Q: The target is a heavy metal transporter from Saccharibacter, possibly just one domain of it: MTKTVRIALEGLTCDGCVSSLTTAFMTNPAVESVTVTRDPSQATVTYNPAETTAEALCSLVDDAGFEGTVSES

The starting binder is a nanobody: DVQLVESGGGLVQPGGSLRLSCAYSGSSYFLHAADWYRQAPGKERELVAGIRRDLKTGADSTNYADSVKGRFTISRDSAKNTVYLQMNSLKPEDTAVYYCNALFMSYTSASRYWGQGTQVTVSS

Where do they meet?

A: The nanobody's CDR3 loop runs along a target strand, from Glu32 to Val36, and covers helical residues from Asp15 to Met26. Its framework Arg45 forms a salt bridge with target Glu51. Numbering is sequential along each chain. All structures and outcomes here are computed, and none has been confirmed by experiment.

Q: With that design as the template, what does R112Y do?

A: Binder Arg112 hydrogen-bonds to the backbone of target Met26 and Val31, rests against Met26 and Glu32, and pairs backbones with Glu32. Tyrosine is predicted to impair binding. The model finds no reliable pose, perhaps because a rigid ring cannot reproduce arginine's hydrogen bonds.

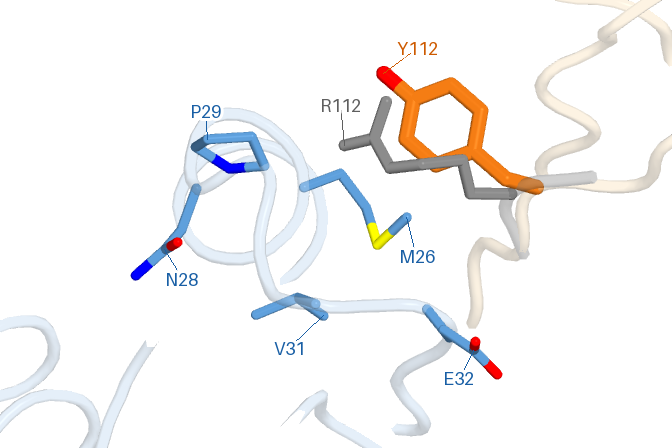
R112Y is shown with the old side chain gray, the new one orange, and target Met26, Val31 and Glu32 among the residues in blue. In every panel, a dashed line is a polar contact in that particular model; the text follows the consensus of the predictions, so the two can differ.

Q: What about A110K?

A: Binder Ala110 sits against target Met26 and pairs backbones with Val34. Computed binding goes down with lysine, and the complex has no dependable arrangement. A long, charged side chain may not fit where the backbones run so close.

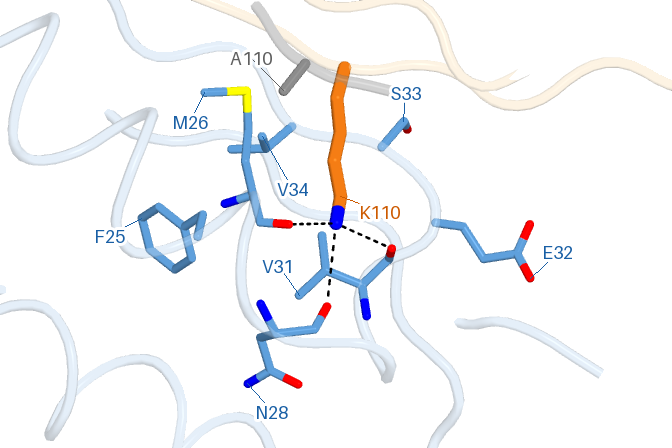
A110K is shown near target Met26, Ser33 and Val34.

Q: Suppose S109L, A110D and R112D come together?

A: Binder Ser109 hydrogen-bonds to target Thr35, while Ala110 and Arg112 hold the target's Met26 and strand backbone. This candidate is less likely to bind, by the model, and its placement is uncertain. Acidic groups near target Glu32 could be repelled, but no single change can be blamed.

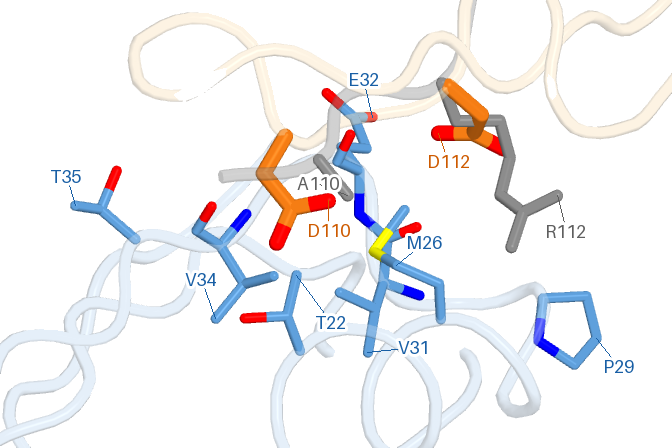
R112D and A110D are overlaid on the template's pose beside target Met26, Glu32 and Val34.

Q: And S109T, at the serine that bonds to target Thr35?

A: It is predicted to be tolerated, without a gain, so the template stays. Threonine keeps that bond, presumably through its own hydroxyl, while the backbone hydrogen bond from binder Thr108 to target Thr22 disappears.

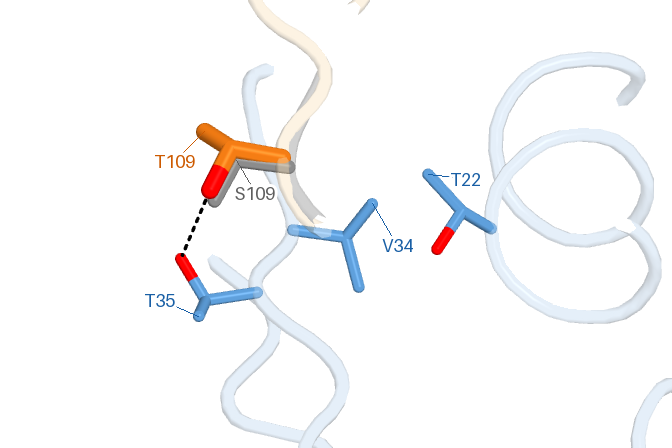
S109T is shown with target Thr22, Val34 and Thr35.

Q: How does A110I fare, replacing the alanine against target Met26 and Val34?

A: It is predicted to destabilize the complex, and no convincing pose emerges. Since hydrophobic isoleucine and charged lysine both lose ground, size is the likely problem.

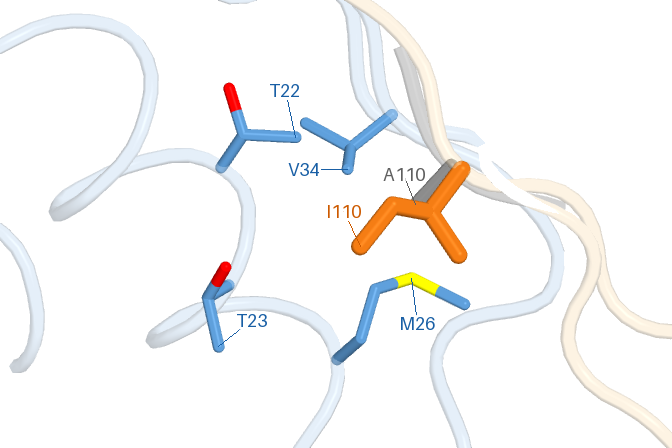
A110I appears beside target Thr22, Met26 and Val34.

Q: What happens with Y107R, S109F and R112F?

A: Binder Tyr107 hydrogen-bonds to the side chain and backbone of target Asp15 and lies over Asp15, Val18 and Ser19. Ser109 bonds to target Thr35, and Arg112 to the target backbone. The combination is predicted to be damaging. Without a trustworthy pose the cause is unclear, though both phenylalanines remove hydrogen-bonding groups.

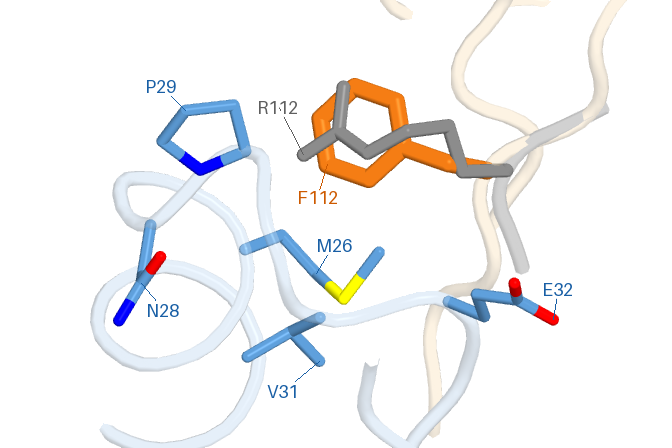
R112F is superimposed on the template's pose near target Met26, Val31 and Glu32.

Q: Does L55M, in CDR2, matter?

A: Binder Leu55 has no consistent contact with the target in this template. Computed binding is about the same, and leucine stays. Methionine finds no lasting partner either, which probably explains the indifference.

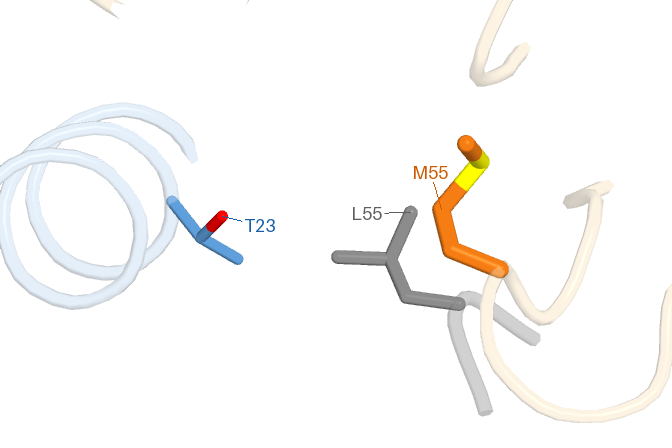
L55M is shown with target Thr23.

Q: What does T108N do?

A: Binder Thr108 touches target Val18, and its backbone hydrogen-bonds to Thr22 and to the backbone of Val36. Asparagine is predicted to improve binding, and this candidate becomes the template. It gives up the Val18 contact, keeps the backbone bonds, and adds a side-chain hydrogen bond to the backbone of Val36. Its amide plausibly reinforces the pairing with the target strand.

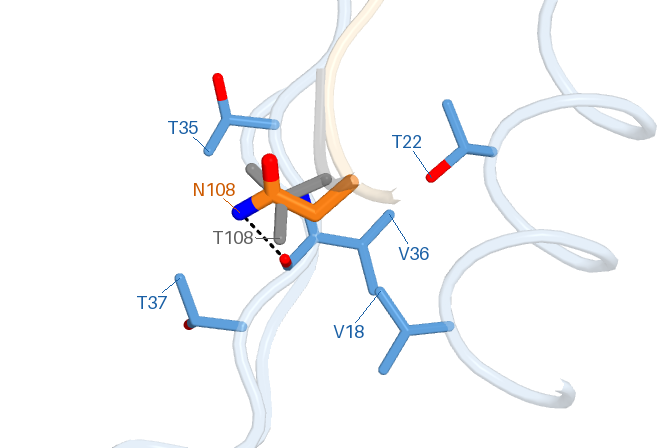
T108N is shown among target Val18, Thr22 and Val36.

Q: Then N108L, replacing the amide that bonds to target Val36?

A: By the model, that candidate is less likely to bind, so Asn108 remains. No clear pose is found. Leucine is similar in size but cannot hydrogen-bond through its side chain, suggesting that polarity matters here.

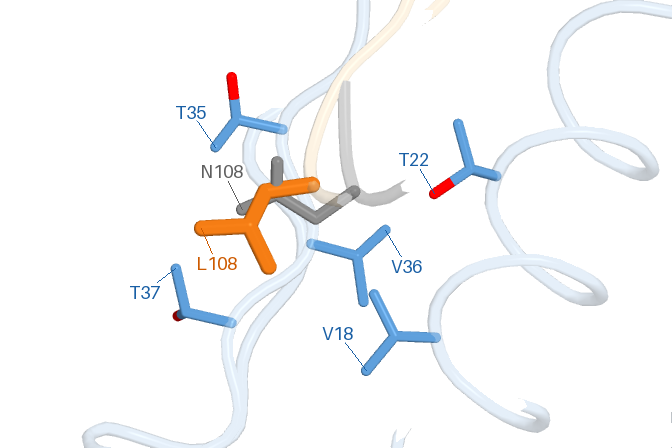
N108L appears near target Val18, Thr22 and Val36.

Q: What about R52T?

A: Binder Arg52, in CDR2, makes no persistent target contact. The change leaves predicted binding essentially level and is not kept. Threonine also stays clear of the target, so this position seems to contribute little directly.

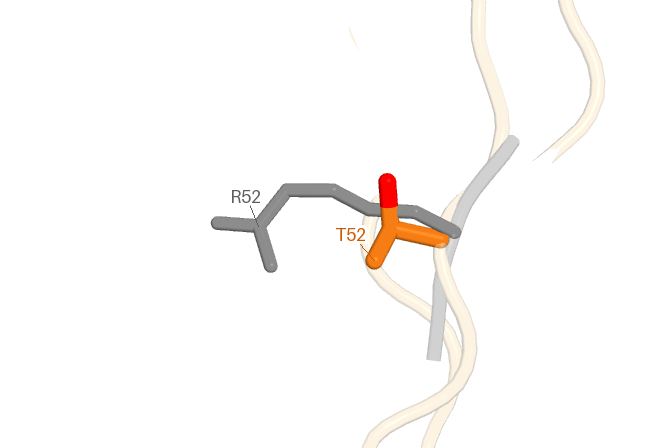
R52T is shown with no target residue close enough to draw.

Q: And L103V?

A: Binder Leu103, in CDR3, leans on target Met26. Computed binding goes up, and valine joins the template. It still touches Met26, while target Ser19 gains contacts with binder Leu55 and Met105 and a hydrogen bond from the backbone of Tyr107. The shorter side chain may let the nanobody settle closer to the helix.

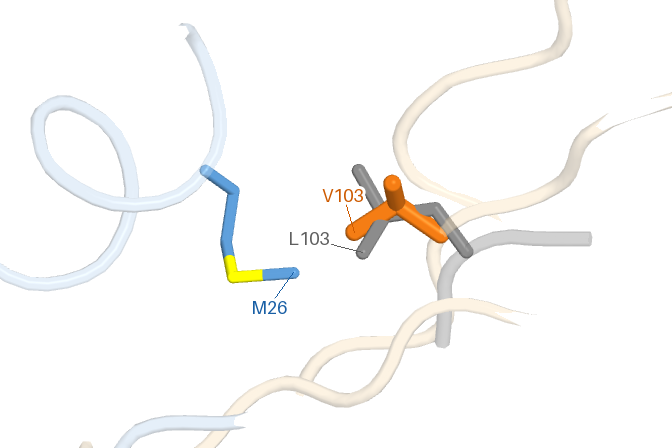
L103V is shown beside target Met26.

Q: How does S109T behave on this template, where the serine still bonds to target Thr35?

A: It is predicted to be neutral, and serine stays. The Thr35 bond survives, although binder Tyr107 loses its backbone bond to target Ser19. Either hydroxyl side chain appears to serve.

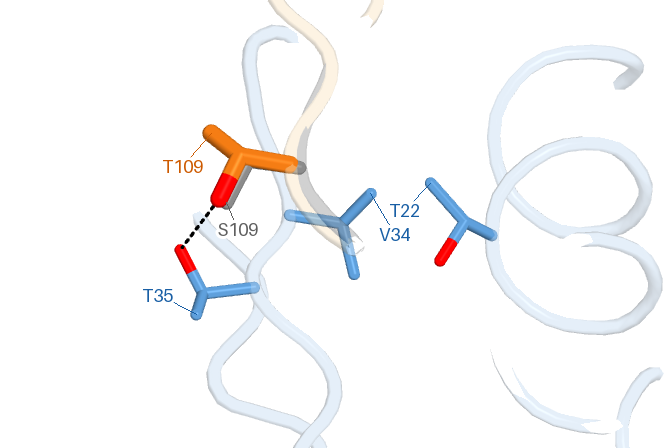
S109T appears alongside target Thr22, Val34 and Thr35.

Q: What comes of Y107V, S111N and R112Y together?

A: Here binder Tyr107 contacts target Val18 and Ser19, and Ser111 only grazes Met26, Glu32 and Ser33. Arg112 bonds to the target backbone at Met26, Asn28, Pro29, Val31 and Glu32. The set is predicted to impair binding severely, leaving no credible pose. R112Y is unfavorable alone on the starting design and probably contributes, but the other changes may add to the loss.

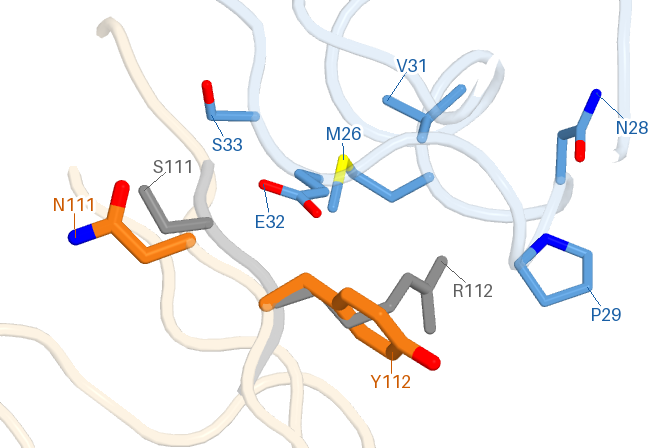
R112Y and S111N are laid over the template's pose near target Met26, Glu32 and Ser33.

Q: And H32Y, R52T and S109T together?

A: Binder His32, in CDR1, just brushes target Thr23, Arg52 has no regular partner, and Ser109 bonds to target Thr35. The combination is predicted to be advantageous, and all three changes enter the template. Tyr32 rests against Thr23, Thr52 stays off the target, and Thr109 keeps the Thr35 bond, while binder Leu55 and Tyr107 lose their links to target Ser19. The larger ring's contact is a plausible cause, since the other changes are neutral separately on earlier templates, but no candidate isolates H32Y.

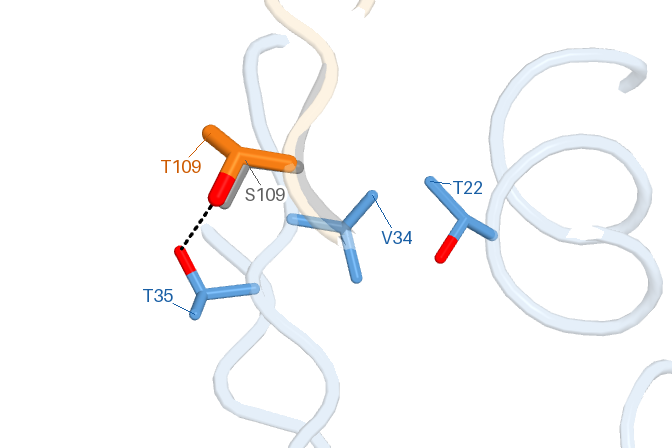
S109T, one of the combined changes, is shown with target Thr22, Val34 and Thr35.

Q: What about Y107F, N108S and S111W?

A: Binder Tyr107 now bonds to target Asp15 and covers Asp15 and Val18, Asn108 bonds to Val36, and Ser111 skims Met26, Glu32 and Ser33. Computed binding hardly moves, so the template stands. Phe107 keeps the packing without the hydrogen bond, Ser108 retains only the backbone pairing, and Trp111 remains peripheral. Ring packing and backbone pairing may be enough here, though opposing effects could cancel.

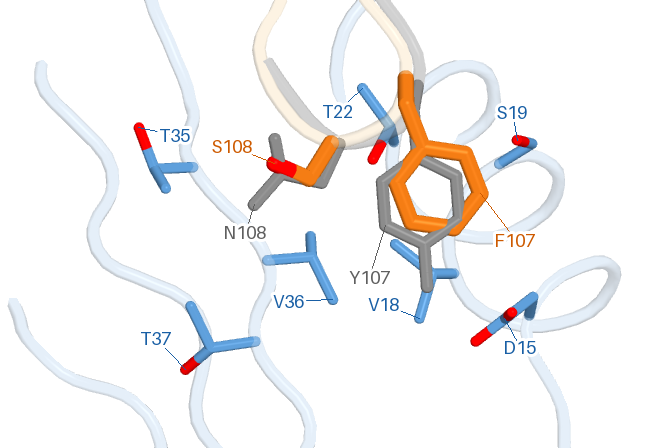
N108S and Y107F are shown with target Asp15, Val18 and Val36.

Q: Does L55I make a difference?

A: In this template, binder Leu55 lies against target Thr23. Isoleucine is predicted to be tolerated but brings no benefit and is not adopted. It only brushes target Ser19 and Thr23, suggesting that close packing here is dispensable.

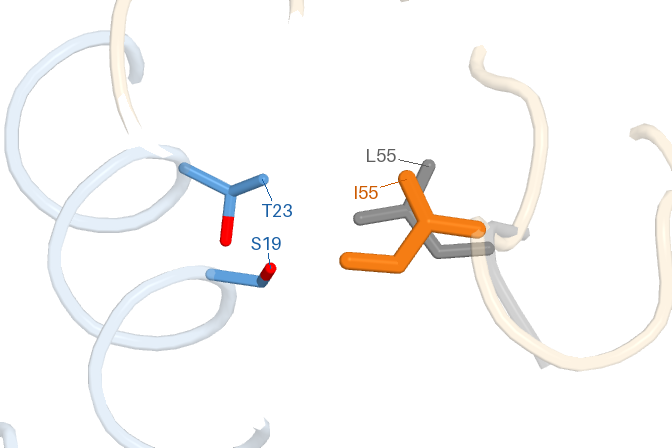
L55I appears near target Ser19 and Thr23.

Q: What does R112K do?

A: Binder Arg112 hydrogen-bonds to the backbone of target Met26, Asn28, Pro29 and Val31, lies against Met26, Pro29 and Glu32, and pairs backbones with Glu32. Lysine is predicted to destabilize the complex greatly, so arginine stays. Lysine keeps most of these contacts but loses the bonds to Met26 and Asn28 and the packing against Pro29, while binder Asn108 regains a backbone bond to target Thr22. Positive charge alone seems insufficient: arginine's broad guanidinium group can probably bridge carbonyls that lysine's amine cannot reach at once.

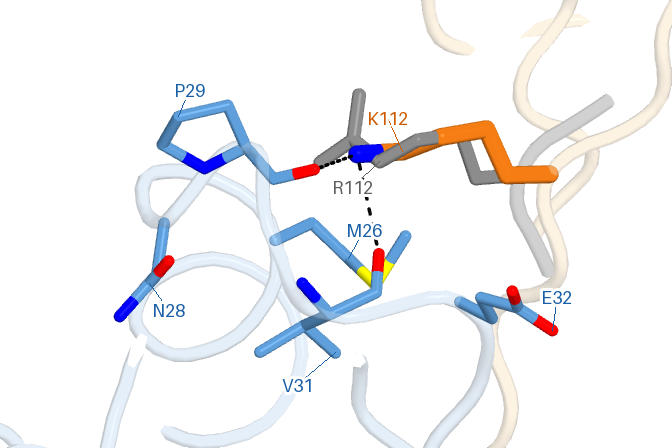
R112K is shown among target Met26, Asn28, Pro29, Val31 and Glu32.

Q: Which design comes out best overall?

A: The one carrying H32Y, R52T, L103V, T108N and S109T: DVQLVESGGGLVQPGGSLRLSCAYSGSSYFLYAADWYRQAPGKERELVAGITRDLKTGADSTNYADSVKGRFTISRDSAKNTVYLQMNSLKPEDTAVYYCNAVFMSYNTASRYWGQGTQVTVSS

By the model, it is far more likely to bind than the starting design, and its interface is predicted with confidence.

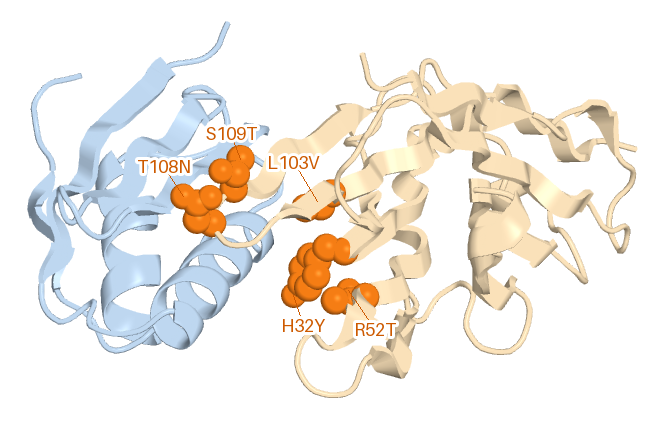
The whole complex is shown with the target pale blue, the binder pale orange, and side chains that differ from the start as orange spheres.

Q: So what does this target want from a binder?

A: The predictions favor a CDR3 whose backbone pairs with target Glu32, Val34 and Val36, through binder positions 112, 110 and 108. They favor arginine at 112 to reach the target backbone from Met26 to Val31, a small alanine at 110, and a polar residue at 108, preferably asparagine. Serine or threonine at 109 serves target Thr35.

Against the target helix, they favor valine over leucine at binder 103, beside Met26. The best design also places Tyr32 on target Thr23 and an aromatic ring at 107 on Asp15 and Val18, though evidence for both comes from combined changes. Binder Met105 and Arg45 make contacts but are never varied, while 52, 55 and possibly 111 look permissive. The changes to avoid, by these predictions, are bulk at 110, leucine at 108, and replacing Arg112, even with lysine.